# Side-chain substitutions in a minibinder for a Sphingobacterium DUF4783 protein

The target is a DUF4783 domain-containing protein from Sphingobacterium.

Target sequence: MRISANNIDKNSLPRYESSLFISDINDALMLQLKAGNAKNIARHFATNVTLSILSEDGQYSKFQAEMLLESFFSKNKPGAVKLIQKITNKTNYSYYVYQLTSNKNLFRVFVKISSAKSTQTIEEFRVEKQASK

Starting binder sequence: EEELVFEVEQNLKAYKNPKEAAEDRRENVKTLARTEAEKRGWKVAPKSEIPKGYEGYILVLFDPKTKKFYPVAANLSRSLQQ

In silico complex, binder last:
Amino acid sequence: MRISANNIDKNSLPRYESSLFISDINDALMLQLKAGNAKNIARHFATNVTLSILSEDGQYSKFQAEMLLESFFSKNKPGAVKLIQKITNKTNYSYYVYQLTSNKNLFRVFVKISSAKSTQTIEEFRVEKQASK
Amino acid sequence: EEELVFEVEQNLKAYKNPKEAAEDRRENVKTLARTEAEKRGWKVAPKSEIPKGYEGYILVLFDPKTKKFYPVAANLSRSLQQ
């Protein structure tokens, strides 16, 4: 289990791999959230994804979820994105919690990621508005 | 009796103080623990049914098939940078 068990020191690692594809989805999400790029985020969605945007919950196809997420970004153009928590237990799922700023609005974005084999898939994507203060 | 331990990496600089950071960890782990319970067919144990010794945990889950209780804990495993 190269990925889940190790603190990785770049200078002492054999090459690459693996915790890097978990890193890679976080890197992609940070970039694409900041860009408001629903299309590129949706490439990681499961075939049917649980989407909750500002408490509007539903099970959607990948395409429907992309359209809903695009609508959110058009109304709330992102300015800054931070990863504020990564939460795991001994299962194949991880939860990433981001803080997204849009104009003066602060949002929390929760992303549930399933890692199977070498594929990382978004199974749940949730956006909640946070108090500014 | 096995604990459900959630390992949390957290950007502590996103919070005004350590108390706020800890509260946010607890709340987010509670949410995730409830989701995990639903997937397993487990329930959140009501206060009146929490076994002695489990009072300090974030939540206690209960598997009605095995009658076992699973306390939930959150560990801050490392600080995220930025």

Every structure and every effect on binding described here is a computational prediction, not a measurement.

## 1. V8E

After the V8E substitution, does predicted binding go down? Yes, sharply. Val8, in the binder's first strand, rests against target Gln85 and Ile87, whereas the variant cannot be placed reliably on the target. Burying a carboxylate beside Ile87 is probably costly. The starting binder remains the parent sequence.

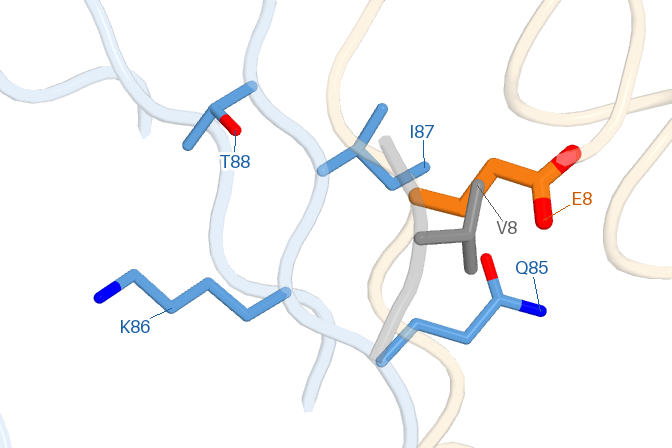
V8E laid onto the parent's pose near target Gln85 and Ile87, with the old side chain gray, the new one orange and target residues blue. Each close-up shows one of several predicted models, with close polar atoms joined by dashes; some don't hold up in repeat predictions, and the text doesn't count them.

## 2. N28R

Would one expect N28R to bind less well than the parent sequence? Yes, it is predicted to bind much less well. Asn28, in the binder's first helix, hydrogen-bonds to target Gln85. With arginine, no dependable complex emerges, perhaps because a long, charged side chain cannot fit where a short amide does. Asn28 stays.

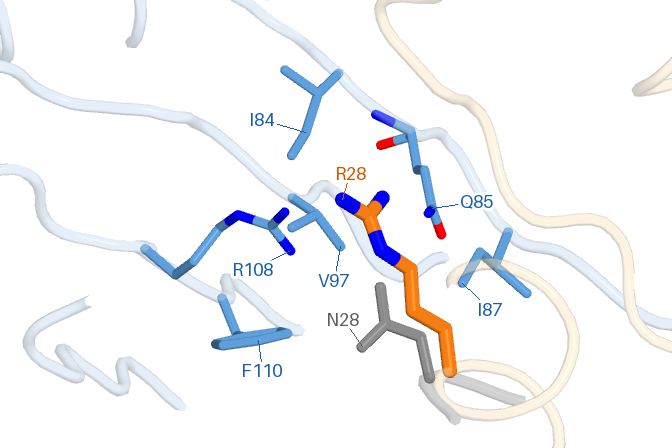
N28R laid onto the parent's pose near target Gln85, Arg108 and Phe110.

## 3. R25N

What does R25N do to complex formation? It is predicted to disfavor it. On the binder's first helix, both Arg25 and its replacement only graze target Gln85, but the binder shifts and its Asp24 loses a hydrogen bond to that glutamine. Arginine, which is retained, may help indirectly by holding its neighbors in position.

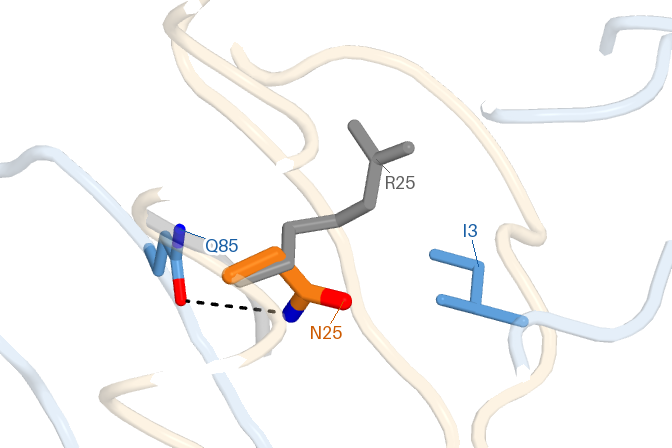
R25N near target Ile3 and Gln85, with the old binder laid onto the new pose.

## 4. R25L

What is the consequence of R25L for target engagement? Engagement is predicted to weaken. Leucine finds a hydrophobic partner in target Ile3, but the binder moves: its Tyr15 and Asp24 lose their hydrogen bonds to target Gln85, and its Phe6 leaves target Asn89. The new contact apparently cannot repay those losses, so Arg25 stays.

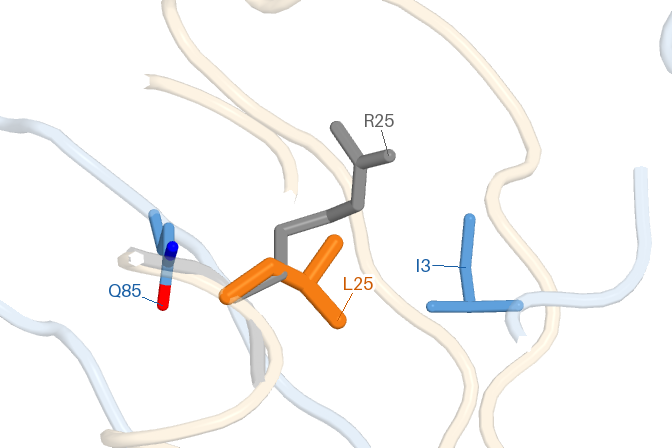
R25L near target Ile3 and Gln85, with the old binder laid onto the new pose.

## 5. L32I

Does L32I leave predicted affinity unchanged? No, it increases. Leu32, on the binder's first helix, lies against target Ile87 and Tyr95. Isoleucine keeps both and adds target Phe110, suggesting that branching nearer the backbone fits this hydrophobic patch better. Binder Glu36 also gains a salt bridge to target Lys112, though it approaches the like-charged target Glu124. This variant becomes the parent sequence.

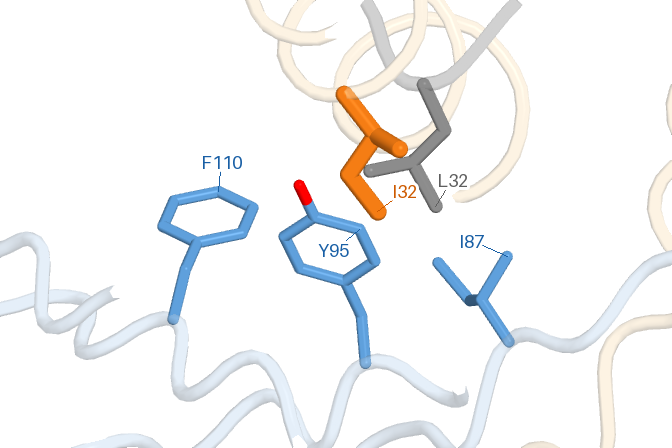
L32I beside target Ile87, Tyr95 and Phe110.

## 6. F6Y+F69Y

After F6Y+F69Y, does modelled binding go down? No, it goes up instead. In the binder's first strand, Tyr6 meets target Ile87 and Asn89 just as phenylalanine does. Position 69, in its third strand, makes no lasting target contact with either ring. Each substitution adds a hydroxyl, but the contacts do not explain the gain, and neither can be credited alone. Both are carried forward.

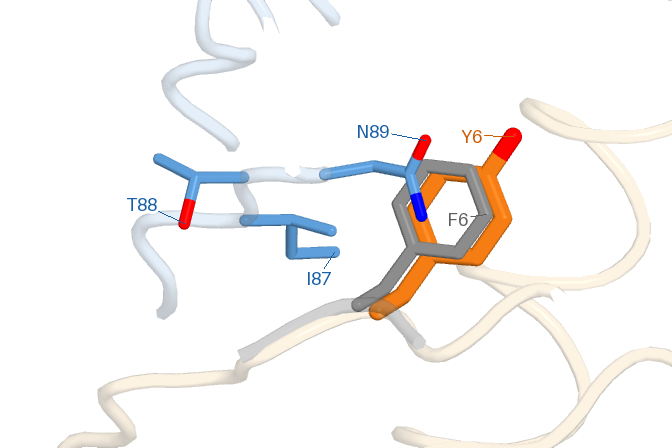
F6Y beside target Ile87, Thr88 and Asn89.

## 7. E7D

Is E7D expected to bind less well than the parent sequence? No, its predicted binding is comparable. This position in the binder's first strand hydrogen-bonds to target Thr88 backbone to backbone, before and after. Shortening the acidic side chain probably matters little because the main chain makes the contact. The parent sequence keeps Glu7.

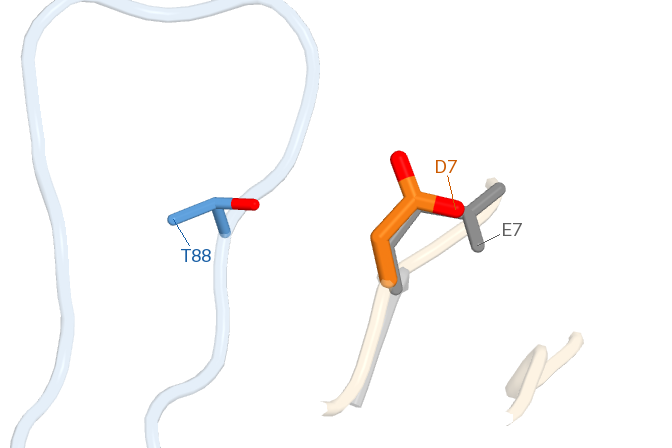
E7D beside target Thr88.

## 8. I32L

How does I32L affect complex formation? It is predicted to disfavor it strongly. The restored leucine touches target Ile87 and Tyr95 but misses Phe110, and the binder shifts. Its Thr31 also leaves target Phe110, while its Glu36 loses packing with target Tyr95 and the salt bridge to Lys112. A new hydrogen bond from binder Tyr6 to target Asn89 does not compensate. Ile32 seems to seat the surrounding helix, and it stays.

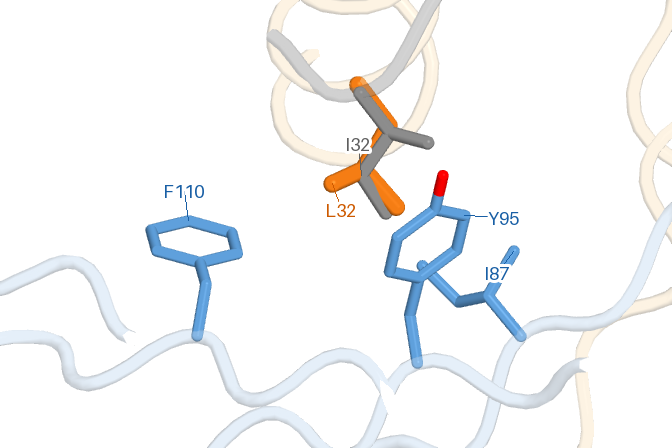
I32L beside target Ile87, Tyr95 and Phe110.

## 9. R25P

What should R25P mean for target engagement? Much weaker engagement is predicted. Although binder Arg25 only brushes target Gln85, the proline variant has no trustworthy docked arrangement. Proline lacks the backbone hydrogen a helix needs, so it may distort this stretch as well as removing whatever support arginine provides. The variant is dropped.

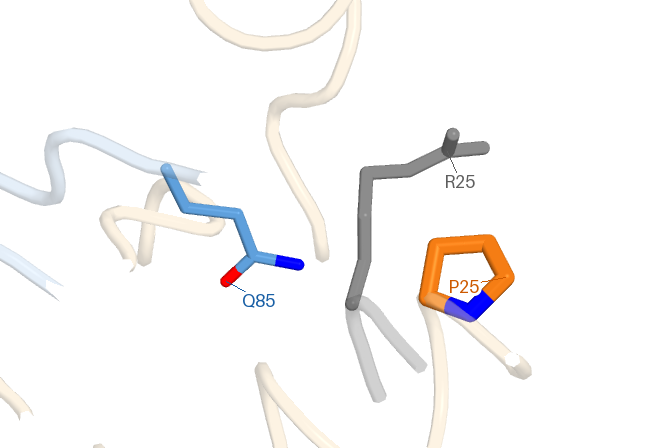
R25P laid onto the parent's pose near target Gln85.

## 10. I32V

Does I32V leave computed affinity intact? Yes, it is about the same. Valine loses contact with target Ile87 but keeps Tyr95 and Phe110. Valine and isoleucine both branch at the beta carbon and both reach Phe110, unlike leucine, so shape seems more important here than size. Ile32 is retained.

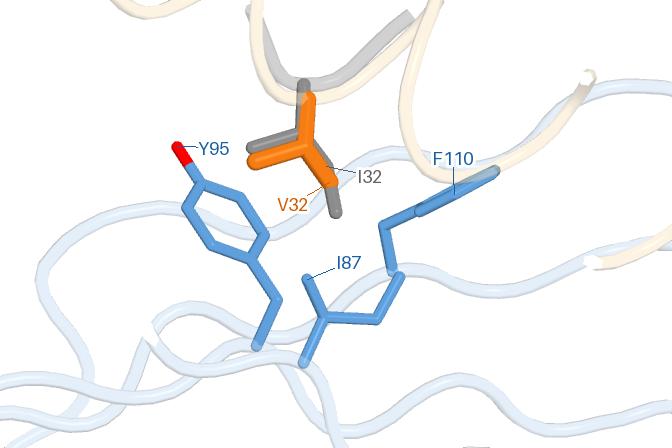
I32V beside target Ile87, Tyr95 and Phe110.

## 11. N11Y+I32W

With N11Y+I32W, does predicted binding fall? Yes, steeply. In the parent sequence, loop residue Asn11 lies against target Ile84 and shares a backbone hydrogen bond with it, while Ile32 meets target Ile87, Tyr95 and Phe110. The variant yields no reliable complex. Either bulky ring could crowd its site, but their effects cannot be separated. Neither is kept.

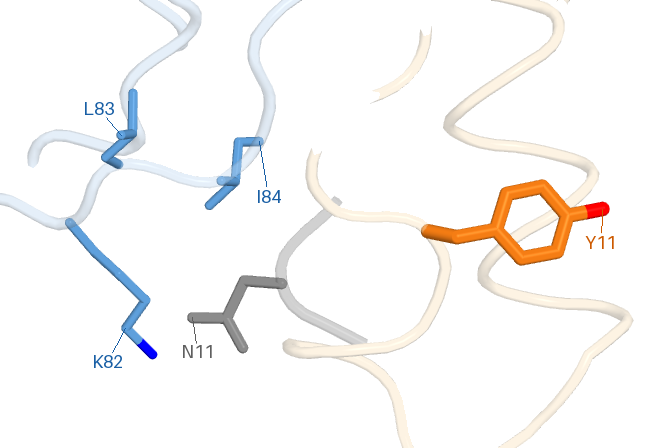
N11Y laid onto the parent's pose near target Lys82, Leu83 and Ile84.

## 12. N11M

Is N11M expected to bind less well than the parent sequence? Yes, its predicted binding is far weaker. Binder Asn11 pairs with the backbone of target Ile84, whereas the methionine variant cannot be positioned with any certainty. A hydrophobic side chain may favor a loop shape unsuited to that pairing. Asn11 remains.

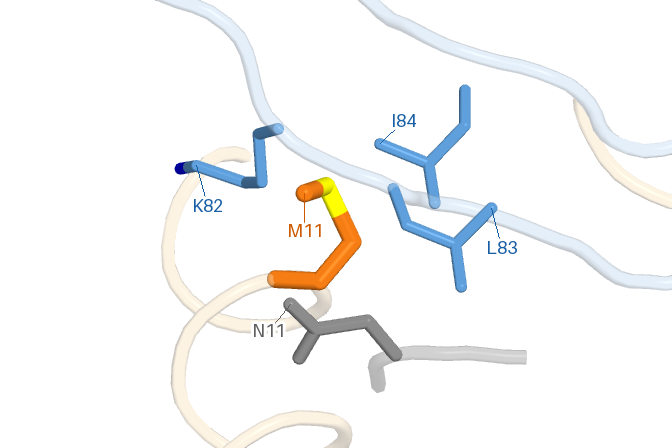
N11M laid onto the parent's pose near target Lys82, Leu83 and Ile84.

## 13. N11E

What happens to complex formation with N11E? It is predicted to be essentially unaffected. Glutamate preserves both the backbone hydrogen bond and the packing with target Ile84. Since it is about as long as methionine, polarity is a likelier requirement in this binder loop than shortness. The parent sequence is unchanged.

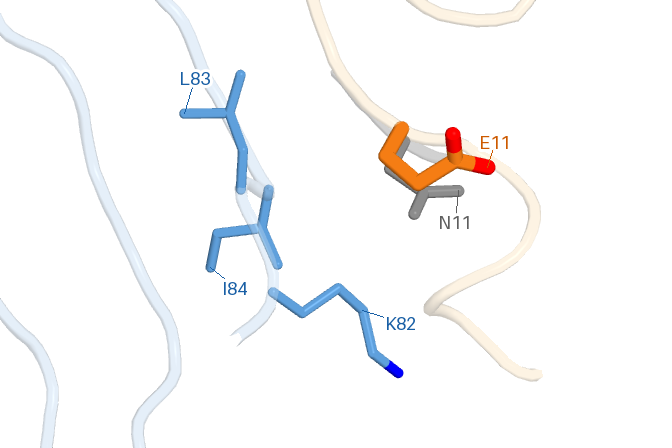
N11E beside target Lys82, Leu83 and Ile84.

## 14. K39I

What is the predicted effect of K39I on target engagement? Probably no change. Lys39, on the binder's first helix, forms a salt bridge with target Glu124 but also sits near the positive target Lys112. Isoleucine merely skims Lys112. Removing an attraction and a repulsion together may roughly cancel out. Lys39 stays.

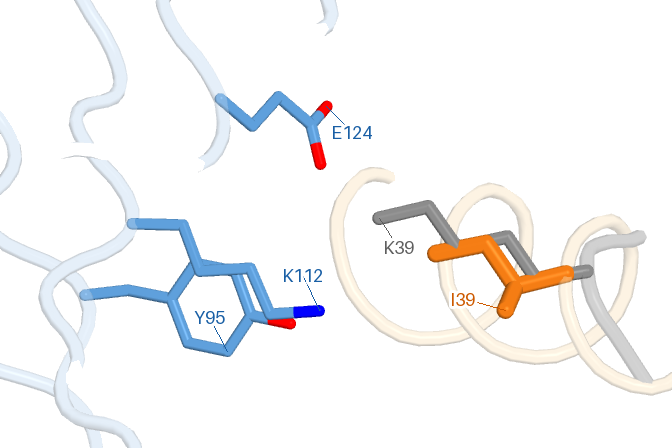
K39I near target Tyr95, Lys112 and Glu124.

## 15. E36I+L80H

Does E36I+L80H leave modelled affinity intact? No, it drops. Glu36, on the binder's first helix, lies against target Tyr93 and Tyr95, hydrogen-bonds to the latter and pairs with target Lys112. Isoleucine removes the repulsion from target Glu124 but keeps only a faint contact with Tyr93. Binder loop residue Leu80 nestles against target Leu83 and Gln85, whereas histidine finds no stable partner.

The binder shifts, gaining hydrogen bonds from its Asn11 to the backbone of target Leu83 and from its Thr35 to target Arg126, while its Glu38 nears the like-charged target Asp57. Either substitution could cause the decline, and both are discarded.

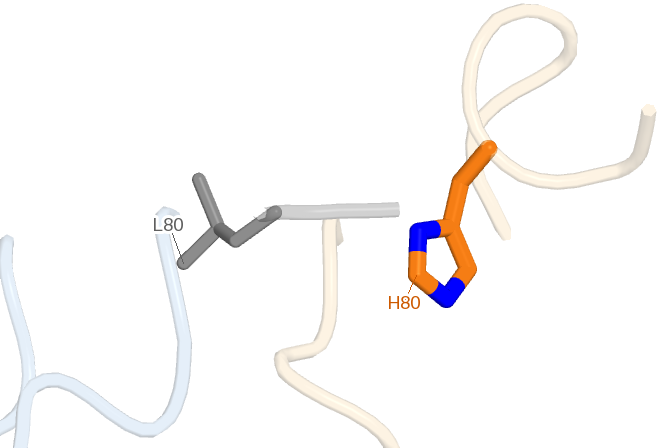
L80H with the old binder laid onto the new pose and no target residue close enough to draw.

## 16. T35W

Is T35W expected to bind less well than the parent sequence? No, it is predicted to bind better. Thr35, on the binder's first helix, scarcely reaches target Tyr95, Glu124 and Arg126. Tryptophan settles against target Tyr95, Phe110 and Arg126, where its broad ring plausibly covers aromatic and arginine surfaces that threonine leaves open. This appears to outweigh binder Thr31 losing target Phe110 and binder Lys39 approaching the positive Arg126. The substitution is kept.

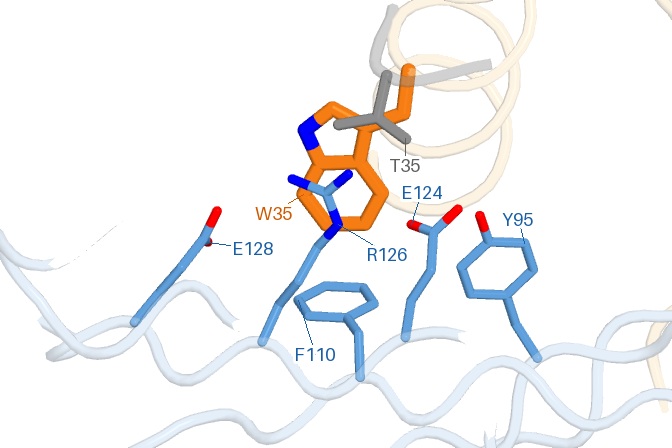
T35W near target Tyr95, Phe110, Glu124 and Arg126.

## What this target wants from a binder

The best design overall carries F6Y+L32I+T35W+F69Y. Its interface is modelled with confidence, and it is predicted to bind far better than the starting binder.

Final sequence: EEELVYEVEQNLKAYKNPKEAAEDRRENVKTIARWEAEKRGWKVAPKSEIPKGYEGYILVLFDPKTKKYYPVAANLSRSLQQ

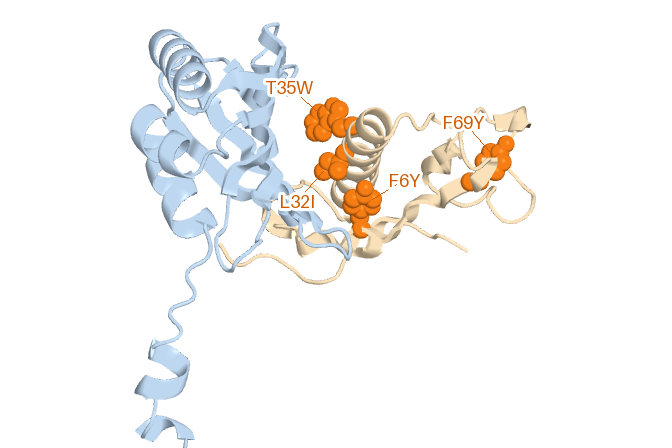
The final complex, with the target pale blue, the binder pale orange and side chains that differ from the start as orange spheres.

The predictions favor a binder that pairs its backbone at positions 7, 9 and 11 with target Thr88, Lys86 and Ile84. Either acidic residue serves at 7, and polar asparagine or glutamate at 11. Alongside, the binder's aromatic Tyr6 and small, nonpolar Val8 cover target Ile87. Its polar Tyr15, Asp24 and Asn28 hydrogen-bond to target Gln85, with the last two also engaging target Arg108.

On the binder's helix, the predictions favor a beta-branched hydrophobic residue at 32 and a large aromatic one at 35, both facing target Tyr95 and Phe110. They also favor keeping binder Arg25, despite its scant contact, and Glu36 together with Leu80, while position 39 tolerates isoleucine. They argue against glutamate at 8, methionine at 11, asparagine, leucine or especially proline at 25, arginine at 28, leucine at 32, and bulky rings at 11 and 32 together.